Student: The target is a DUF4916 domain-containing protein: MSLLPAPLYEQIEKSIPIACVDFVPLRRTSTIEVGLIERESPFGVVWCHLGGRILRGETVAQALRRHAVDTLDVELDLPADPQPDYVYQWFPPAVAPNDGTPHGDDPRKQAIGLSFIVEMVGEPRPRNEALGFDYFALDSLPQPLWPGTEYLVRTMLERRRGASADATGR

The starting design is an 83-residue minibinder: SYDEGLSDEAIKDIVYQPLVWIFKQIKAGNASSQLTLGALKYSKKHIKSPEEAREFVEKVREQFGEEPGGEAALEKLLSLLLQ

Predicted structure:
Amino acid sequence: MSLLPAPLYEQIEKSIPIACVDFVPLRRTSTIEVGLIERESPFGVVWCHLGGRILRGETVAQALRRHAVDTLDVELDLPADPQPDYVYQWFPPAVAPNDGTPHGDDPRKQAIGLSFIVEMVGEPRPRNEALGFDYFALDSLPQPLWPGTEYLVRTMLERRRGASADATGR
Amino acid sequence: SYDEGLSDEAIKDIVYQPLVWIFKQIKAGNASSQLTLGALKYSKKHIKSPEEAREFVEKVREQFGEEPGGEAALEKLLSLLLQ
């Protein structure tokens, strides 16, 4: 069963954190660029990372690929057992922490986002939740952004750069 | 689009959470940002009457009204919803 009936899923979303995959495609030209989708949201039409819930019976890789196909009609070049670049927390505003813990805002649910930088294969064709898609340089991210997307993108890139530096031997 | 099977409680939460977010933006001095204006437009689509707007603002007051700046932000929130 890939999707639950909406009334049951609503109860679950209000009761527990939801496991999600979140991702942005990366493109390297003269600079590092990230791909974002334009979408409707509780904040109006905004630019946002891609992703969504993991379904019962899916691996992380399967969930990433399903969301890539559903949103952009593209494939992903993934390792067999992809590991997240960052684990990011998303909260409904009424229950969000106020202790300085980094988090995104999601009026719809609390989520634990396994978050990935990915490489797409194929030309993106925005569909379903995506009203549009484009690549952006990090110093020219579009506005408005979903609250939390910029921190997510920059943190993933910072952690990947740090991990790459650690892996570089002499 | 939304699933038409949403319960009344889920629909109320869909309205409440963006209003809490807007309230926090007003307190932070961001009442005029693009995101705040977008969230107001979204919330107004889902609020059926001035009476319903007051009900939701009272829910925010019950949870957050005693925070510093809370009363002023609630007054601004209601004013924006009734415009």

Where do they meet?

Tutor: Mostly on proline-rich target loops. On binder helix 1, Q17, P18, V20 and W21 cover target P92, P93, A94 and P107, while helix 2 lies against target P42, F43, P144 and P147. Binder L6 and D13 reach E10 and K14 on a target helix. Every structure and outcome here is a prediction, not an experimental result.

Student: Binder L35, in helix 2, rests against target F43, P144 and P147. True or false: L35M weakens binding.

Tutor: True, predicted binding is weaker. Methionine keeps those contacts and adds target L145, so leucine's compact, branched shape may simply fit better. The starting design remains the template, meaning the best design so far.

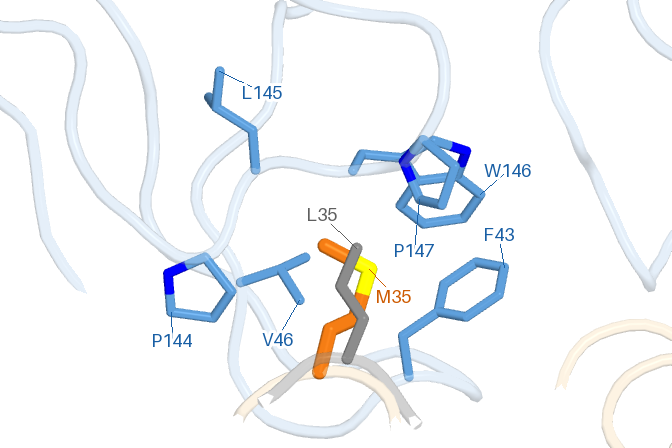
L35M beside target F43, P144, L145 and P147, with the old side chain gray, the new one orange and target residues blue. Dashes in these pictures mark polar contacts in a single prediction; the text follows the consensus of the predictions, so the two can differ.

Student: Binder D13, in helix 1, forms a salt bridge with target K14. Does D13K loosen or tighten the grip?

Tutor: Neither, the modelled grip is essentially unchanged. Lysine lies against target K14 and R108, the bridge disappears, and binder L6 leaves target E10. That bridge seems to contribute little, and the template stays.

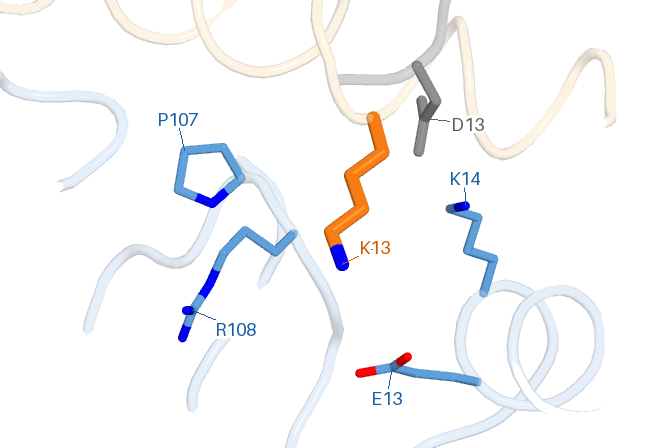
D13K near target K14 and R108.

Student: Binder loop residue L6 touches target E10. In helix 1, Q17 contacts target P92, P93 and P107 and hydrogen-bonds to the A94 backbone, while binder P18 meets P107. How would binding shift with L6A, Q17T and P18L?

Tutor: It is predicted to strengthen, and this variant becomes the template. A6 hardly reaches target E10, T17 moves its hydrogen bond to the target's P107 backbone, and L18 spans target P42, F43 and P107. Binder Y2 gains target P42 and binder E9 bridges to K14, while binder D13 and A39 lose some packing. Leucine plausibly covers more nonpolar surface and steadies the helix, but no mutation can be credited alone.

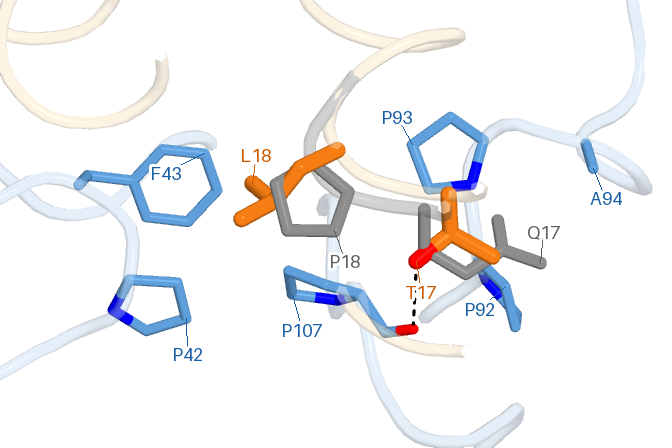
Q17T and P18L among target P42, F43, P92 and P107.

Student: Binder E9 pairs with target K14, T17 touches target P92 and P107, and A39 grazes target P42 and F43. Were the binder to carry E9Q, T17Y and A39V, how would it fare?

Tutor: Likely worse than the template, which stands. Y17 spreads over target P92, P93, A94 and P107, and V39 reaches target F43. However, the salt bridge and threonine's hydrogen bond vanish, and binder Q34 and Y42 lose their packing. Those losses may outweigh the gains.

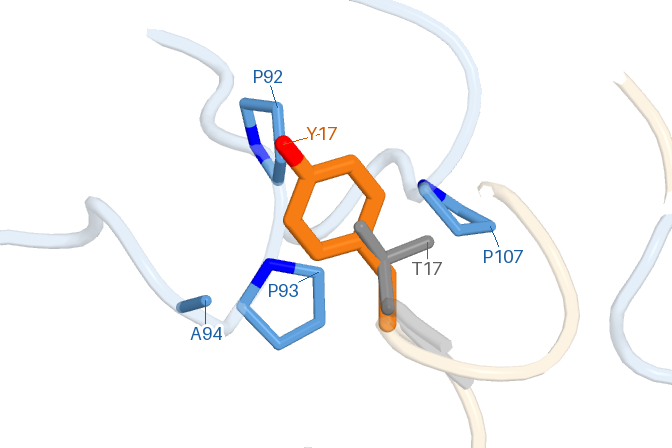
T17Y against target P92, P93, A94 and P107.

Student: Binder L18 sits on target P42, F43 and P107, while A6 and A39 only skim the target. True or false: A6K, L18F and A39S together weaken binding.

Tutor: True, predicted binding is far weaker, so the template stays. No reliable bound arrangement emerges, which leaves no contacts to explain the drop.

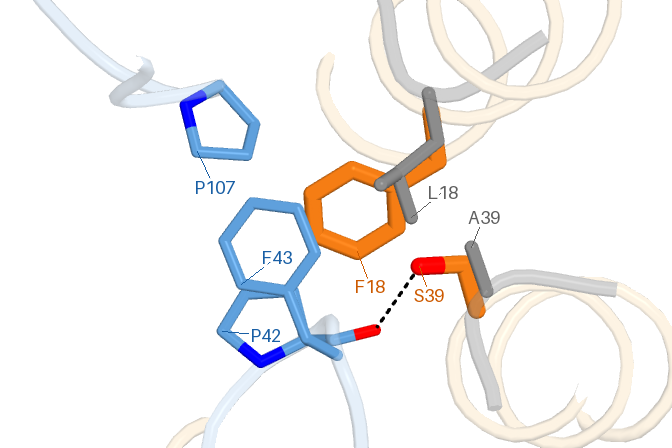
L18F and A39S with target P42, F43 and P107.

Student: Binder A6 is just within reach of target E10. Does restoring leucine with A6L weaken or strengthen the grip?

Tutor: Neither, the computed grip is about the same, and A6 stays. Leucine contacts target E10 and R108, but these flexible, charged side chains probably offer little hydrophobic reward.

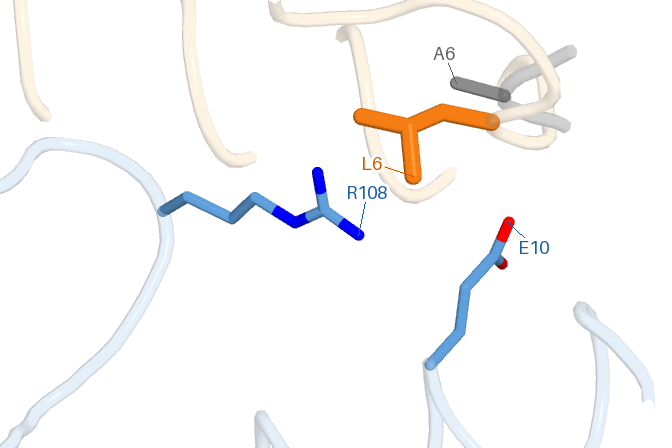
A6L beside target E10 and R108.

Student: In helix 2, L37 has no lasting target contact, and G38 brushes target P42, F43 and G44. How would binding shift with L37K and G38N, plus A6L?

Tutor: It is not expected to shift, so none is kept. N38 meets target F43 and G44 and hydrogen-bonds to the F43 backbone, L6 again reaches target E10 and R108, and K37 stays clear. Binder Y2 and I14 gain contacts while Q34 loses one, so the effects may be small or cancel.

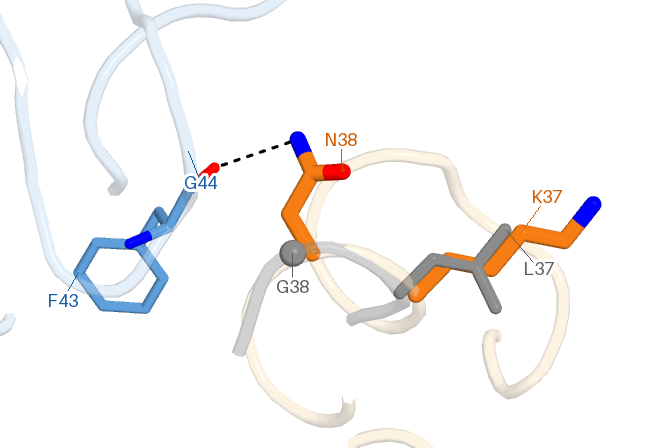
G38N and L37K with target F43 and G44.

Student: Binder I14, in helix 1, leans on target R108. Were the binder to carry I14D, how would it compare with the template?

Tutor: Likely far worse, so I14 stays. Aspartate still touches R108 and bridges to target K14, but binder E9 loses its own bridge to K14, and binder F64 leaves target A94. A charge probably cannot replace the nonpolar packing that isoleucine supplies here.

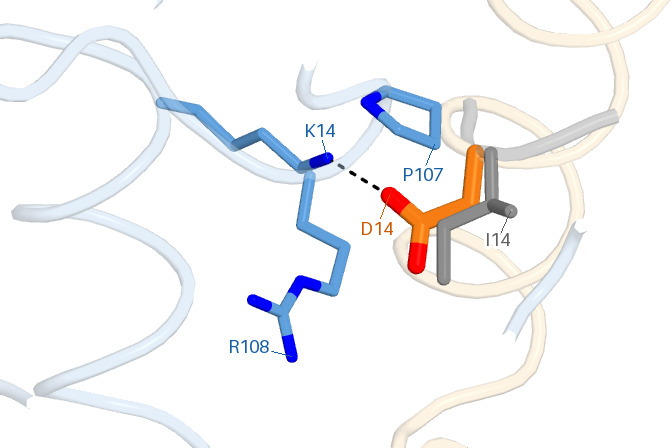
I14D near target K14, P107 and R108.

Student: Binder Q34, in helix 2, lies against target P144. True or false: Q34E weakens binding.

Tutor: False; predicted binding barely shifts, and the template is unchanged. Glutamate has a similar shape and keeps the contact, suggesting that charge matters little here.

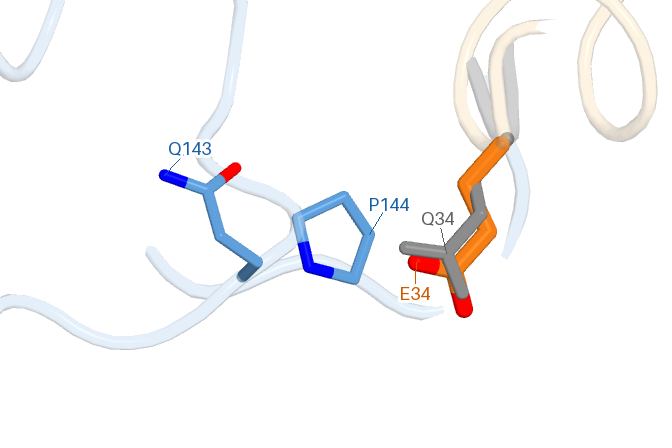
Q34E beside target Q143 and P144.

Student: Binder A10, in helix 1, touches target E10. Does A10R weaken or strengthen the hold?

Tutor: Neither, the modelled hold is much the same, so A10 stays. Arginine keeps that contact and adds a salt bridge to target E13. Competition from water may leave such a pair with little net value.

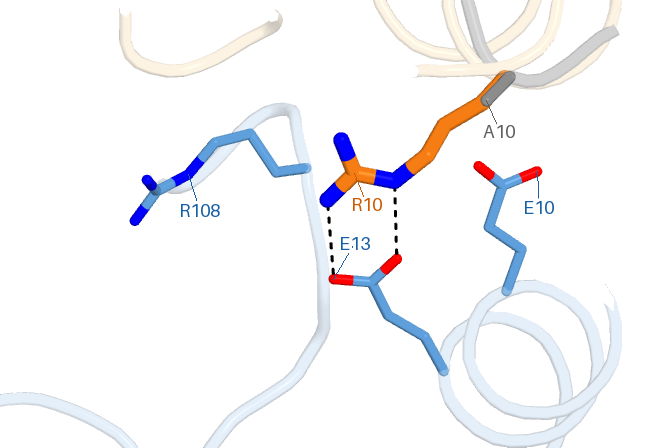
A10R with target E10, E13 and R108.

Student: Binder loop residue Y2 contacts target P42, R108 and W146, A10 meets target E10, and T17 hydrogen-bonds to target P107. How would binding respond to Y2L, A10Y and T17F?

Tutor: The prediction is for no real shift, and the template stands. L2 touches target S41 and P42, Y10 hydrogen-bonds to target E13, and F17 covers target P92, P93, A94 and P107. Added packing might offset the lost backbone bond and tyrosine contacts.

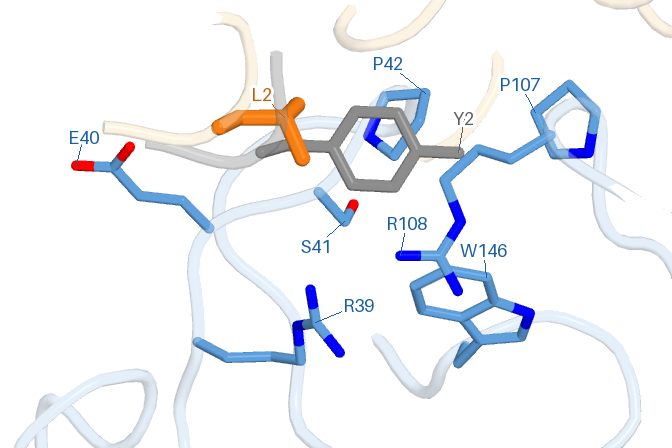
Y2L among target S41, P42, R108 and W146.

Student: Binder G38 sits at the edge of target P42, F43 and G44. With G38D alone, how would the binder fare?

Tutor: Likely far worse than the template, so glycine stays. Aspartate touches target G44, while binder L18 loses target P107 and binder Q34 loses P144. Similarly sized asparagine is tolerated in the earlier combination, so charge is the likelier problem: aspartate is costly to strip of water and cannot donate a hydrogen bond to the target backbone.

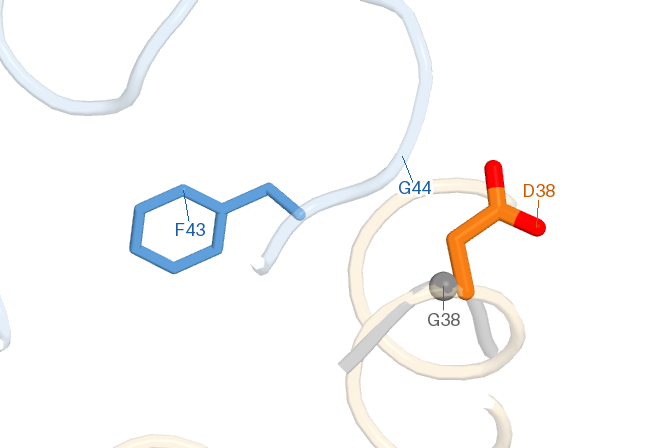
G38D next to target F43 and G44.

Student: Binder loop residue S7 hydrogen-bonds to target E10 through both backbone and side chain, and binder L18 and L35 share target F43. True or false: S7Y, L18M and L35Y weaken binding.

Tutor: True, expected binding falls sharply, and none is kept. The binder cannot be placed with confidence. Crowding around F43 is conceivable, but there are no contacts to confirm it.

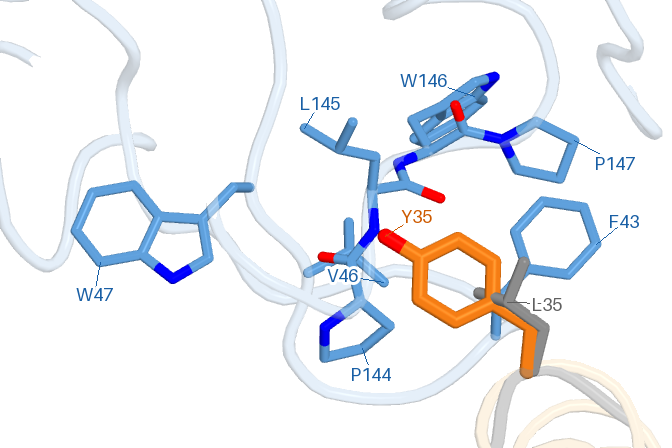
L35Y, laid onto the template's pose, with target F43, P144 and P147.

Student: Binder A6 and A39 make only glancing contacts, and F64, in helix 3, rests on target A94. Do A6K, A39L and F64V loosen or tighten the grip?

Tutor: They greatly loosen the predicted grip, so the template stays. Again there is no trustworthy placement. Both this variant and the earlier one with A6K also change A39, so the cause remains unresolved.

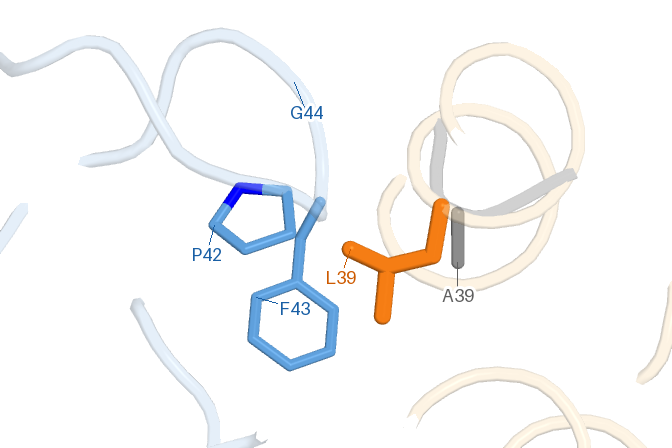
A39L, laid onto the template's pose, with target P42, F43 and G44.

Student: Binder S7 bonds to target E10, D13 pairs with target K14, and Q63, in helix 3, hydrogen-bonds to the target's A94 backbone. How would binding shift with S7D, D13E and Q63R?

Tutor: It is predicted to weaken, so none carries forward. R63 keeps the backbone bond, but binder E13 has no stable partner, and D7 puts a negative charge beside target E10. Contacts rearrange elsewhere, with binder T17 losing its hydrogen bond. Repulsion is a plausible contributor, though it is not isolated.

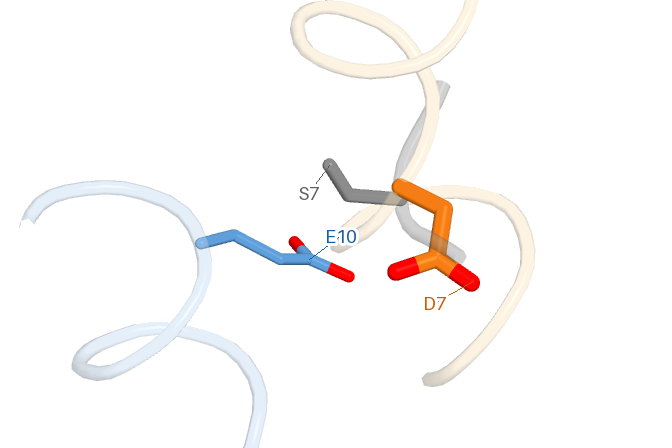
S7D beside target E10.

Student: Binder S7, E9 and Q34 engage target E10, K14 and P144, respectively. Were the binder to carry S7H, E9Y and Q34M, how would it fare?

Tutor: Likely far worse than the template, which is retained. Y9 touches target E10 and M34 meets target Q143 and P144, but H7 makes no lasting contact and binder Y2 leaves P42. Losing both the hydrogen bonds and the salt bridge may unfasten this end of the binder.

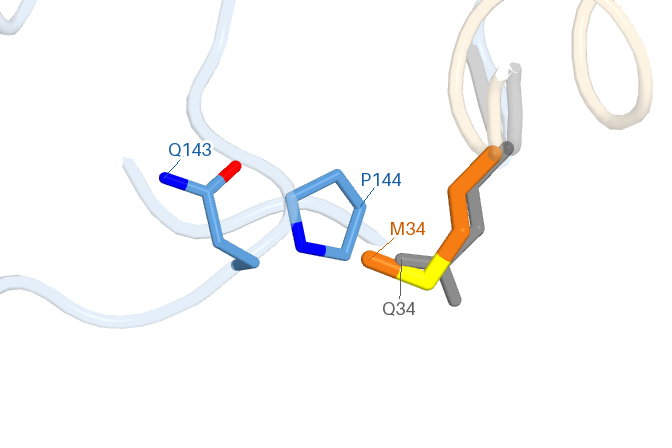
Q34M against target Q143 and P144.

Student: Binder T17 contacts target P92 and P107, hydrogen-bonding to the P107 backbone. True or false: T17N weakens binding.

Tutor: False, predicted binding is stronger, and this variant becomes the template. Asparagine adds target P93 and bonds to the A94 backbone instead, while binder I14 gains target P107 and binder Y16 gains A94. The original glutamine has the same partners as asparagine, so an amide seems to suit this loop, and the shorter one may let the helix settle closer.

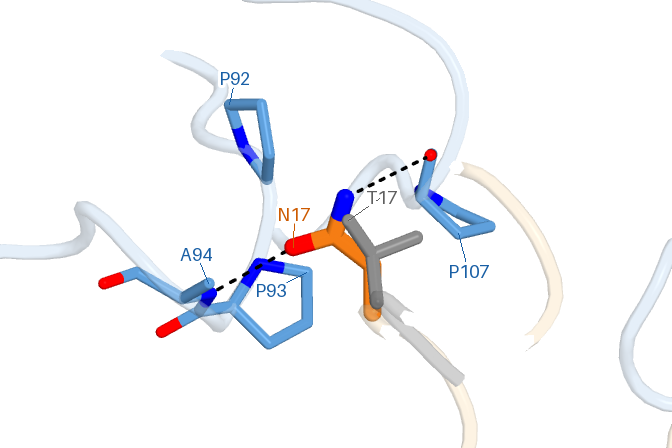
T17N among target P92, P93, A94 and P107.

Student: Binder W21, in helix 1, nestles among target F43, P93, D105 and P147 and hydrogen-bonds to D105. Does W21Y weaken or strengthen the grip?

Tutor: Neither, the computed grip is essentially unchanged, and W21 stays. Tyrosine keeps the same neighbours without the hydrogen bond, which suggests that aromatic packing matters more than that bond.

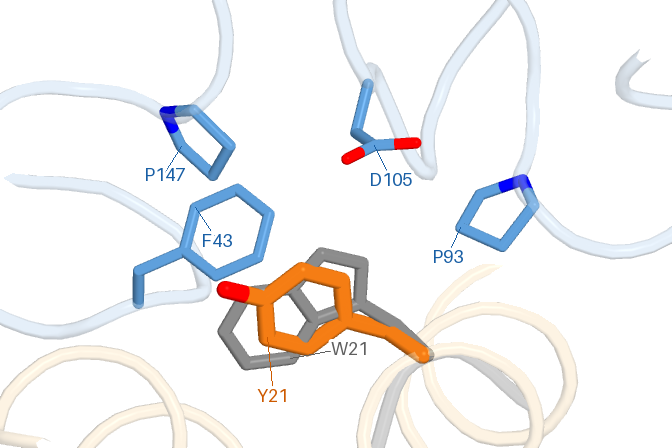
W21Y with target F43, P93, D105 and P147.

Student: Which design is best overall?

Tutor: The one carrying L6A, Q17N and P18L, which has a confidently modelled interface and is predicted to bind far better than the start: SYDEGASDEAIKDIVYNLLVWIFKQIKAGNASSQLTLGALKYSKKHIKSPEEAREFVEKVREQFGEEPGGEAALEKLLSLLLQ

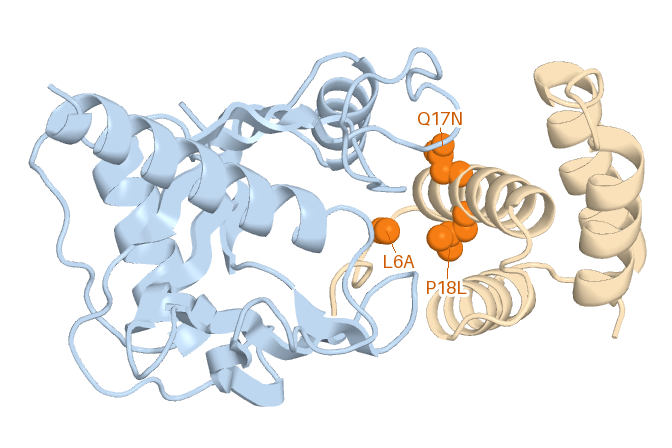
The whole final complex, with the target pale blue, the binder pale orange and the side chains at L6A, Q17N and P18L as orange spheres.

Student: What does this target want from a binder?

Tutor: The predictions favor nonpolar side chains fitted to the target's prolines and F43: isoleucine at binder position 14, leucines at 18 and 35, and an aromatic ring at 21. They also favor a short amide at 17 that bonds to the target's A94 backbone. Binder S7 and E9 appear worth keeping opposite target E10 and K14, although that evidence comes from combined mutations.

Binder positions 10, 13 and 34 tolerate the charge changes tried, and position 6 takes alanine or leucine. The predictions disfavor aspartate at 14 or 38 and methionine at 35 and, less certainly, replacing L18 or A39. Extra contacts alone are a poor guide, since several variants gain them without any gain in predicted binding.